# Side-chain replacements in a minibinder against a winged helix-turn-helix protein

The target, a winged helix-turn-helix domain-containing protein from Polynucleobacter, is represented by the sequence: MQSSLLNDAYLRFTQLLEALEASPSFPKLDHVEKKLLEFIVTHEKQGKPLLVGDVIYANDIGSPATLHRRIAYLEKQDLIRYGPDTDGRKKCIELTPKARDYWAKLSKCVIKAAGK

The starting design is a 76-residue minibinder: SEDERDRRVLYIAIRYYAYWSGGFSPFRRSGRSDESIRAELRAEVDLLADALGRNTPRFFSLAEEAIDEFIRLVRS

Co-folded model of the target and the binder:
């Protein structure tokens, strides 16, 4: 017996999200890019260093070649960057302020759609 | 109430994750164990709780209820 109130809240969210995504400055990400970014956000929260290989081989949503290209796209969009390496060998993935702003705006859409 | 609002928040987040971000679709990936689905949804809830400042035992209790409801939906 799922309430129509929950469905109404979800529909409000989709409308708010559509308006947010219409903004020229808002990143336009497809399904794969969103999943990879979400994986990165989750693992940054855990405090562990995160390498490109960690992202690629933990996600089965595409071939390694495809996922490499999509991670490069996230960097090109300034959603991730590579942090300094202590010895210049391997670089860790870091979220940028732009990526943090992306998630903050999405979270606000959820809160607003849920209502009072 | 705050609980009713948090239930709506969790409903939106779980549905958005399942359908839009591609973590799980009940129409595409019926072979996953309930434990696997729960683990993925809990990771999303942890992210949400941080973003919203709701790292409280009550919020996570509501999240478990929402996850149970979602799993019942995909198994029905």
């Amino acid at each position: 017996m799922q309430s129509s109130l929950l469905n109404d809240a979800y529909l409000r969210f989709t409308q708010l999200l559509e308006a947010l995504e219409a903004s020229p400055s808002f990143p336009k990400l497809d399904h794969v890019e969103k999943k990879l970014l979400e994986f990165i956000v989750t693992h940054e929260k855990q405090g562990k260093p995160l390498l490109v290989g960690d992202v690629i081989y933990a996600n089965d949503i595409g071939s390694p070649a495809t996922l490499h290209r999509r991670i490069a796209y996230l960097e090109k969009q300034d959603l991730i960057r590579y942090g300094p390496d202590t010895d210049g060998r391997k670089k860790c993935i870091e979220l940028t302020p732009k990526a943090r702003d992306y998630w903050a705006k999405l979270s606000k859409c959820v809160i607003k759609a849920a209502g009072k | 109430s705050e609980d009713e609002r948090d239930r709506r928040v969790l409903y939106i987040a779980i549905r958005y994750y399942a359908y839009w971000s591609g973590g799980f679709s009940p129409f595409r990936r019926s072979g996953r164990s309930d434990e696997s689905i729960r683990a993925e949804l809990r990771a999303e809830v942890d992210l949400l709780a941080d973003a919203l400042g709701r790292n409280t035992p009550r919020f996570f209790s509501l999240a478990e209820e929402a996850i149970d409801e979602f799993i019942r939906l995909v198994r029905s």

The site is largely helical. Target residues Leu6, Ala9, Tyr10 and Phe13 form a hydrophobic surface with Val110, Ile111, Ala113 and Ala114, while Lys34, Lys35, Glu38 and Lys45 make up a charged region. The binder engages the site through its first and third helices. All structures and binding effects described here are computed predictions rather than measurements.

## Ala51Phe

Ala51, in the binder's third helix, only grazes target Ser107. Given phenylalanine here, the binder is predicted to bind better. The ring rests against target Ser107 and Ile111, probably covering surface that a methyl group leaves exposed. This mutant becomes the current lead.

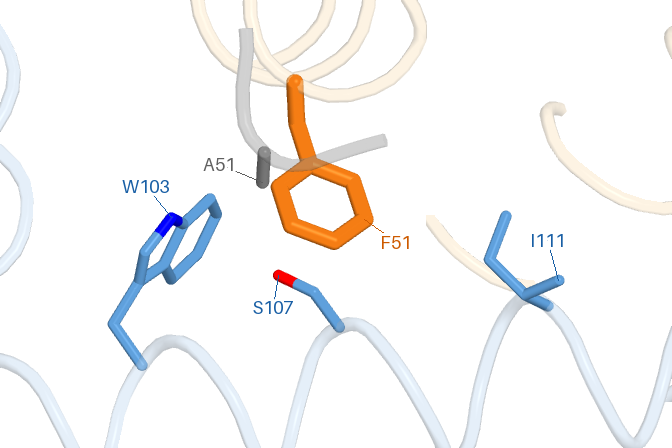
Ala51Phe beside target Trp103, Ser107 and Ile111, with the old side chain gray, the new one orange and target residues blue. Each close-up shows one of several predicted models, with close polar atoms joined by dashes; the description keeps to bonds found in a majority of the models.

## Arg15Ala

Arg15, in the binder's first helix, lies against target Tyr10. In the modelled complex, the Arg15Ala mutant binds far less favorably than the current lead. No reliable binding arrangement emerges, suggesting that the long side chain's contact with the aromatic ring helps position the helix.

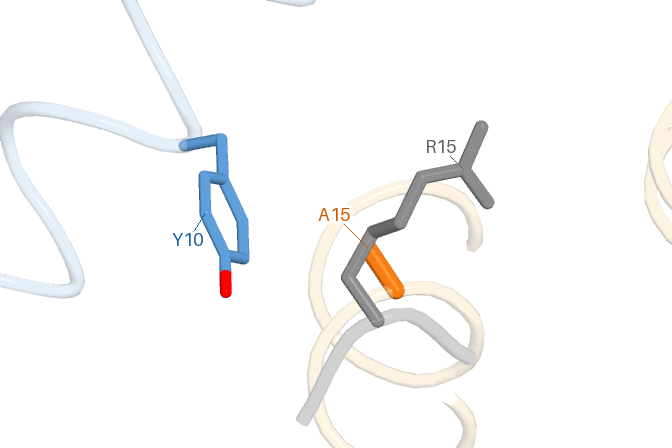
Arg15Ala with target Tyr10.

## Gly22His

Binder Gly22 sits in a loop, just within reach of target His31. Against the current lead, Gly22His roughly ties on predicted affinity and is not retained. The histidine finds no lasting partner, consistent with a position at the margin of the interface.

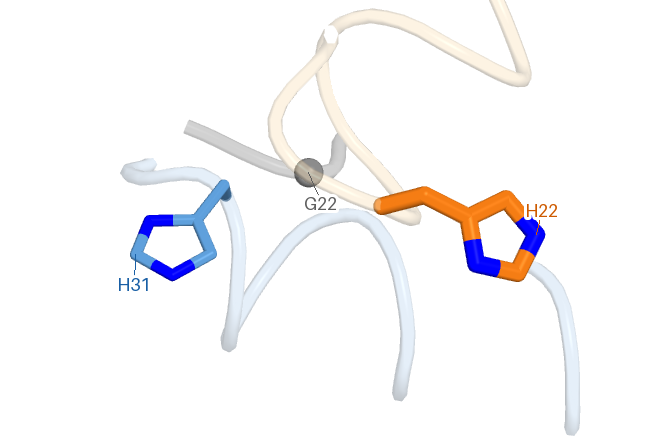
Gly22His near target His31.

## Tyr17Leu

Tyr17, in the binder's first helix, brushes target Lys35 and Glu38. Tyr17Leu leaves computed binding much as it is, and tyrosine stays. Leucine settles against target Glu38, and binder Glu44 reaches target Thr42. The aromatic ring therefore seems dispensable.

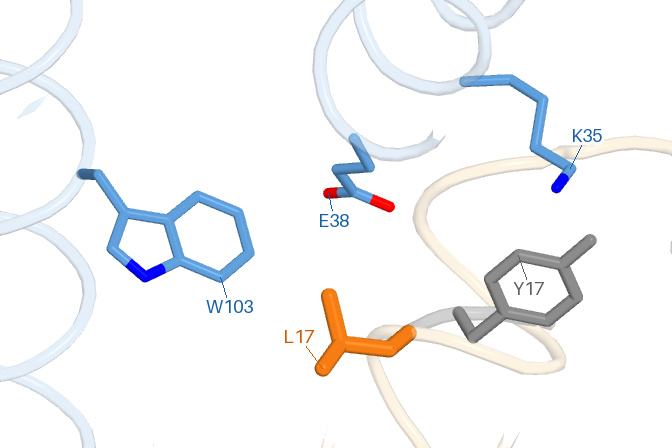
Tyr17Leu with target Lys35, Glu38 and Trp103.

## Arg8Phe

Binder Arg8, in the first helix, contacts target Leu6, Ala9 and Ala114 and hydrogen-bonds to the backbone of Ala114 and Lys116, although it lies near the like-charged target Arg12. Here Arg8Phe is examined, and predicted binding is greatly diminished. The mutant cannot be placed with confidence. Phenylalanine cannot supply those hydrogen bonds, and its broad, rigid ring may fit poorly.

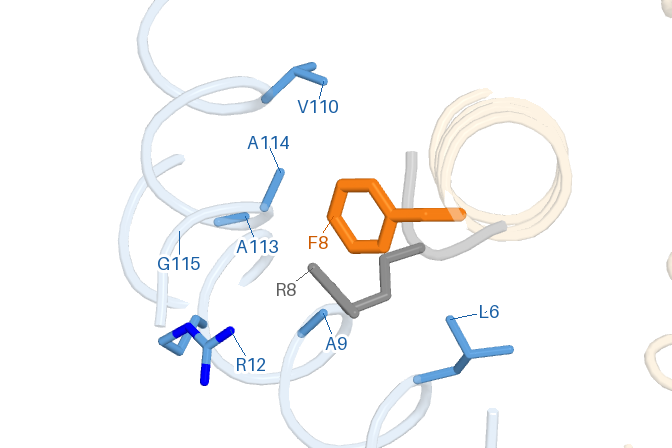
Arg8Phe among target residues including Leu6, Ala9, Arg12 and Ala114.

## Glu40Trp

Glu40, in the binder's third helix, forms a salt bridge with target Lys35. The net result of Glu40Trp is poorer predicted binding. Tryptophan meets target Phe39, and binder Tyr17 gains contact with target Trp103, but the salt bridge disappears. A bulky ring may be ill suited to this charged region.

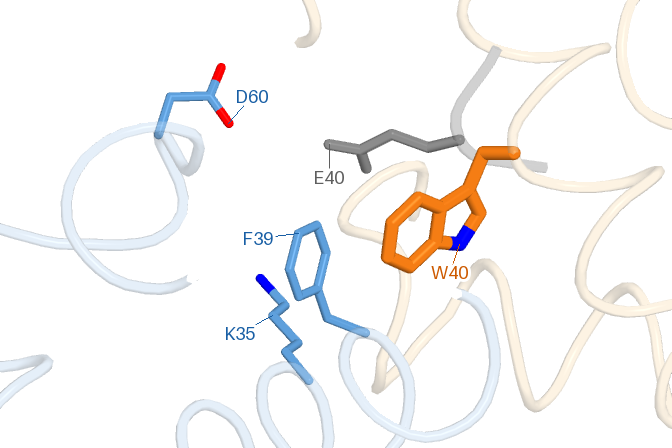
Glu40Trp with target Lys35, Phe39 and Asp60.

## Val9Arg

Val9, in the binder's first helix, touches target Ala114. With arginine in its place, the binder is expected to bind about as well, so valine remains. Arginine contacts target Val110 and Ala114, perhaps using its aliphatic stem as a substitute for valine. Meanwhile, a hydrogen bond to the backbone of target Lys116 passes from binder Arg8 to Arg5.

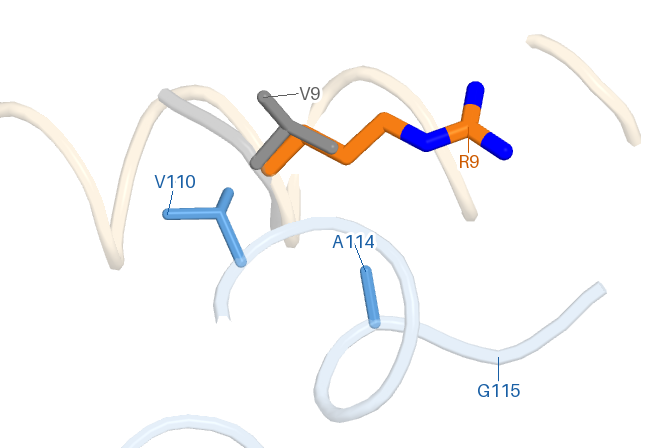
Val9Arg beside target Val110, Ala114 and Gly115.

## Ile12Phe

Binder Ile12 projects from the first helix into a cluster of target Ala9, Tyr10, Phe13, Val110, Ala113 and Ala114. When modelled with the target, the Ile12Phe mutant binds much less favorably than the current lead. It has no dependable placement, plausibly because a hollow that accommodates isoleucine is too tight for a phenyl ring.

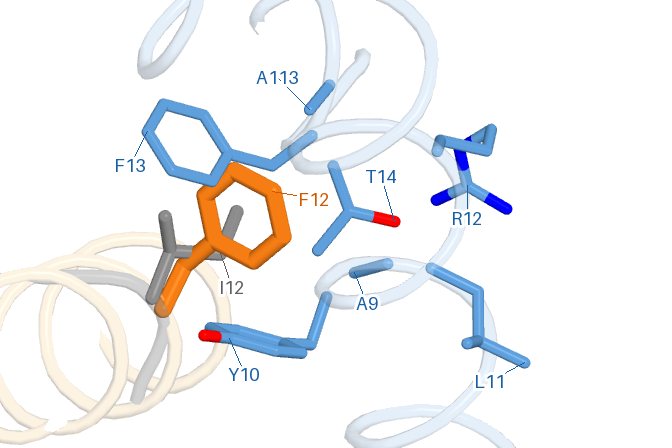
Ile12Phe laid onto the earlier design's pose, among target residues including Ala9, Tyr10, Phe13 and Ala113.

## Glu40Asp

Glu40Asp shortens the binder side chain that pairs with target Lys35. The mutant is about level with the current lead on predicted affinity and is not adopted. Aspartate makes no persistent target contact, so the salt bridge appears expendable. The penalty for Glu40Trp more likely reflects added bulk or lost negative charge.

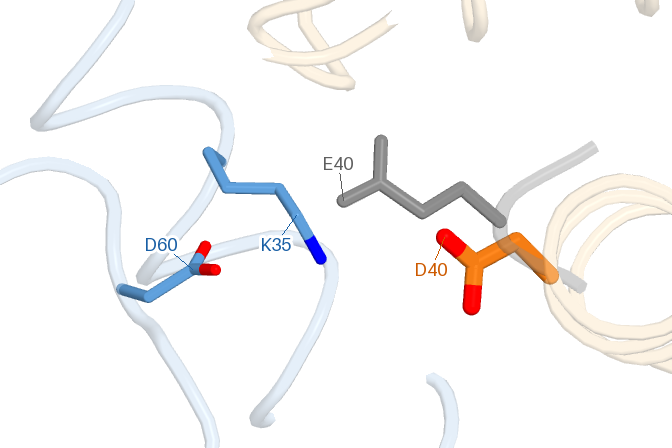
Glu40Asp with target Lys35 and Asp60.

## Arg15Leu

Arg15Leu puts a branched hydrocarbon where the binder's arginine meets target Tyr10. This replacement sharply weakens predicted binding. Leucine still touches Tyr10, so the contacts alone do not explain the loss. Taken with Arg15Ala, the result suggests a need for arginine's reach, charge or hydrogen-bonding ability.

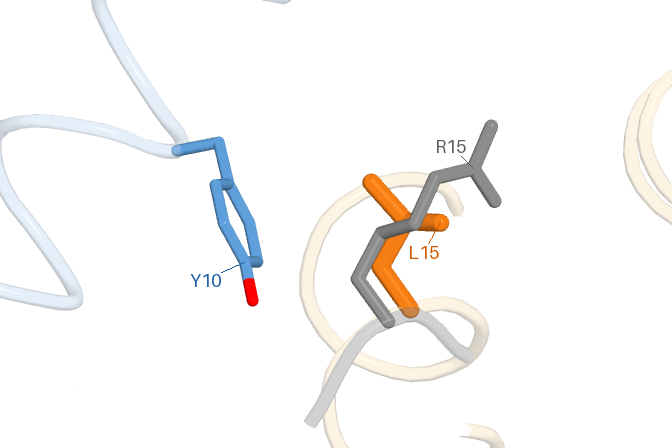
Arg15Leu with target Tyr10.

## Tyr11Trp

Tyr11, in the binder's first helix, rests on target Leu6 and Tyr10 and hydrogen-bonds to Asn7. When Tyr11Trp is examined, computed binding is diminished. Tryptophan keeps only the Leu6 contact, and losing the other interactions probably outweighs any benefit of a larger ring.

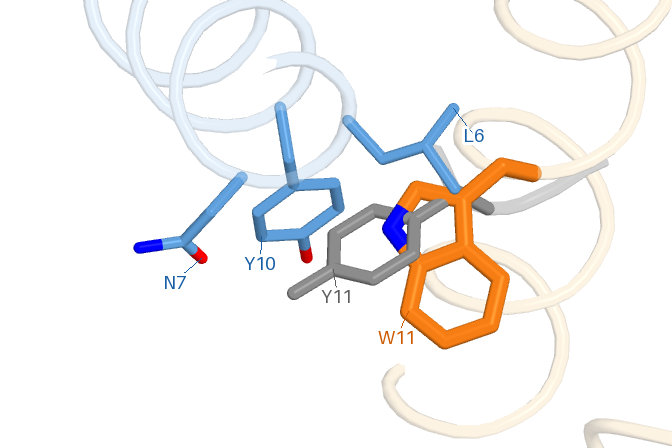
Tyr11Trp beside target Leu6, Asn7 and Tyr10.

## Ala13Leu

Ala13, in the binder's first helix, has no consistent contact with the target. The overall effect of Ala13Leu is greatly improved predicted binding, and the mutant becomes the current lead. Leucine reaches target Val110. Binder Leu48 now meets target Trp103, and binder Leu52 meets target Ser107 and Val110, although binder Val9 leaves target Ala114. The added bulk may help both helices settle onto the hydrophobic surface.

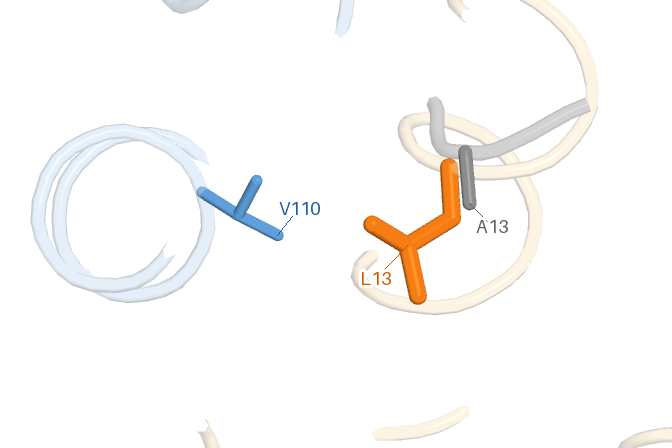
Ala13Leu with target Val110.

## Arg5Trp

Arg5, early in the binder's first helix, lies against target Gly115 and Lys116 and hydrogen-bonds to the Gly115 backbone. If given tryptophan here, the binder is predicted to bind far worse. The ring contacts target Ile111, Ala114 and Lys116, but the hydrogen bond is gone. Binder Phe51 gains target Ser107 and Ile111, whereas binder Arg8, Leu13 and Tyr16 lose their respective interactions with target Lys116, Val110 and Leu106. Accommodating the ring may shift the whole helix.

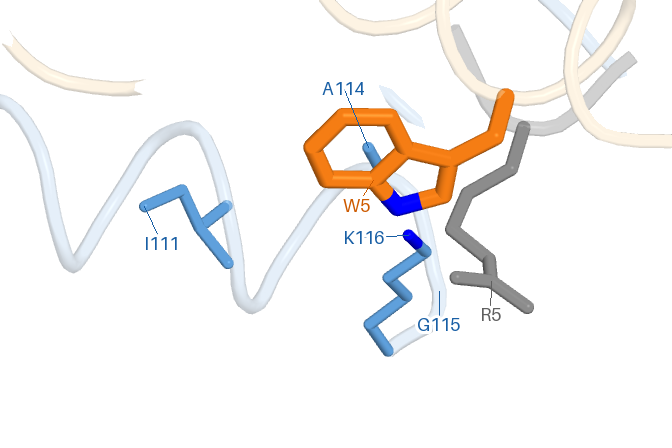
Arg5Trp with target Ile111, Ala114, Gly115 and Lys116.

## Phe51Tyr

In the current lead, binder Phe51 sits against target Arg100, Trp103 and Ala104. The modelled Phe51Tyr mutant binds about as favorably, and phenylalanine is kept. Tyrosine retains the Trp103 and Ala104 contacts, while binder Arg5 loses its hydrogen bond to target Gly115. The shared ring seems to matter more than the hydroxyl.

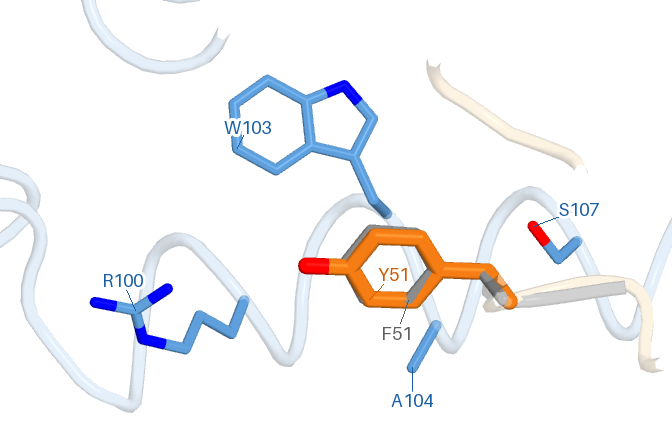
Phe51Tyr beside target Arg100, Trp103, Ala104 and Ser107.

## Arg8Ile

Arg8Ile removes the binder arginine that bonds to the target's C-terminal backbone and lies near target Arg12. The mutant wins on predicted affinity and becomes the current lead. Isoleucine contacts target Met1, Leu5 and Ala114, and binder Glu4 and Arg7 also reach Met1. Binder Arg5 gains target Ala114 but loses its bond to Gly115, and binder Tyr11 leaves target Tyr10.

Hydrophobic packing and relief of charge repulsion may both contribute. Phenylalanine also removes the charge and hydrogen bonds, however, so shape is a likelier explanation for the difference between the two, with the caveat that Arg8Phe is made in a binder lacking Leu13.

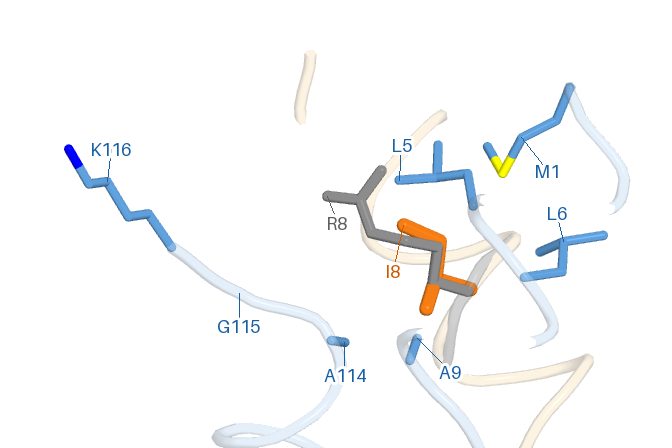
Arg8Ile among target residues including Met1, Leu5, Leu6 and Ala114.

## Val9Asp

Binder Val9 now rests on target Val110. Val9Asp severely weakens predicted binding and is discarded. No convincing complex is obtained, probably because aspartate holds its charge close to a nonpolar surface. Arginine, tolerated here in an earlier lead, is long enough to carry its charge toward solvent.

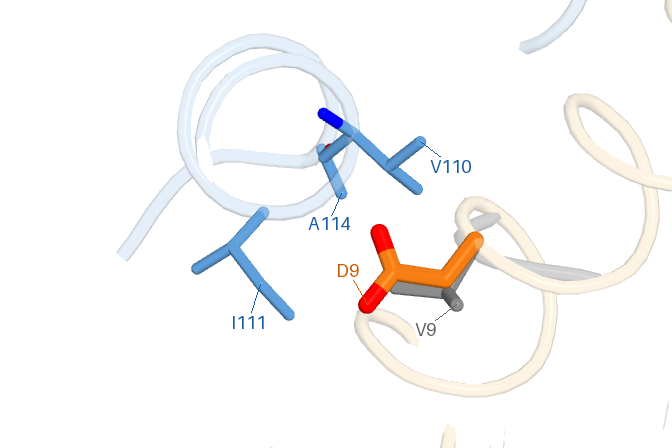
Val9Asp laid onto the earlier design's pose, with target Val110, Ile111 and Ala114.

## Arg8Ile, Ala13Leu and Ala51Phe together

The best design carries these three replacements, has a confidently modelled interface and is predicted to bind far better than the starting design. Its sequence is: SEDERDRIVLYILIRYYAYWSGGFSPFRRSGRSDESIRAELRAEVDLLADFLGRNTPRFFSLAEEAIDEFIRLVRS

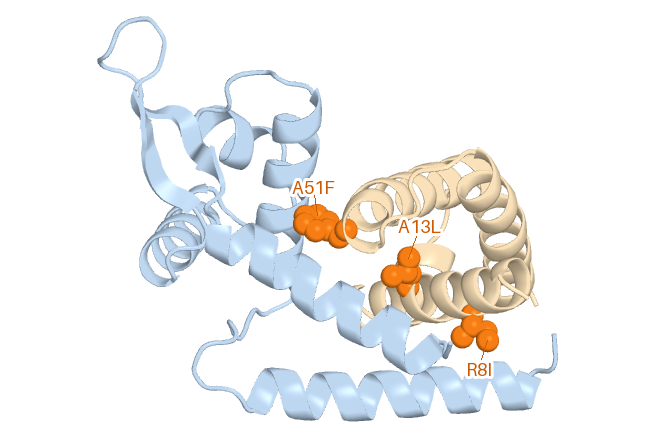
The final complex, with the target pale blue, the binder pale orange and the replaced side chains as orange spheres.

The predictions favor a first helix that presents aliphatic side chains to the target's hydrophobic surface: binder Ile8 against target Met1, Leu5 and Ala114, binder Ile12 between the target's terminal helices, and binder Leu13 against target Val110. Beside these, the binder fares best with tyrosine at position 11 and arginine at position 15, the latter meeting target Asn7 and Tyr10. On the binder's third helix, position 51 benefits from phenylalanine or tyrosine near target Trp103, with binder Leu48 and Leu52 extending the nonpolar contact.

Binder positions 17 and 22 tolerate the replacements tried, and position 40 accepts either acidic residue. The predictions argue against aromatic bulk at binder positions 5, 8, 12 and 40, tryptophan at 11, shorter nonpolar residues at 15 and aspartate at 9. Overall, they favor enlarging small side chains that face uncovered hydrophobic surface while preserving the shape of those already closely enclosed.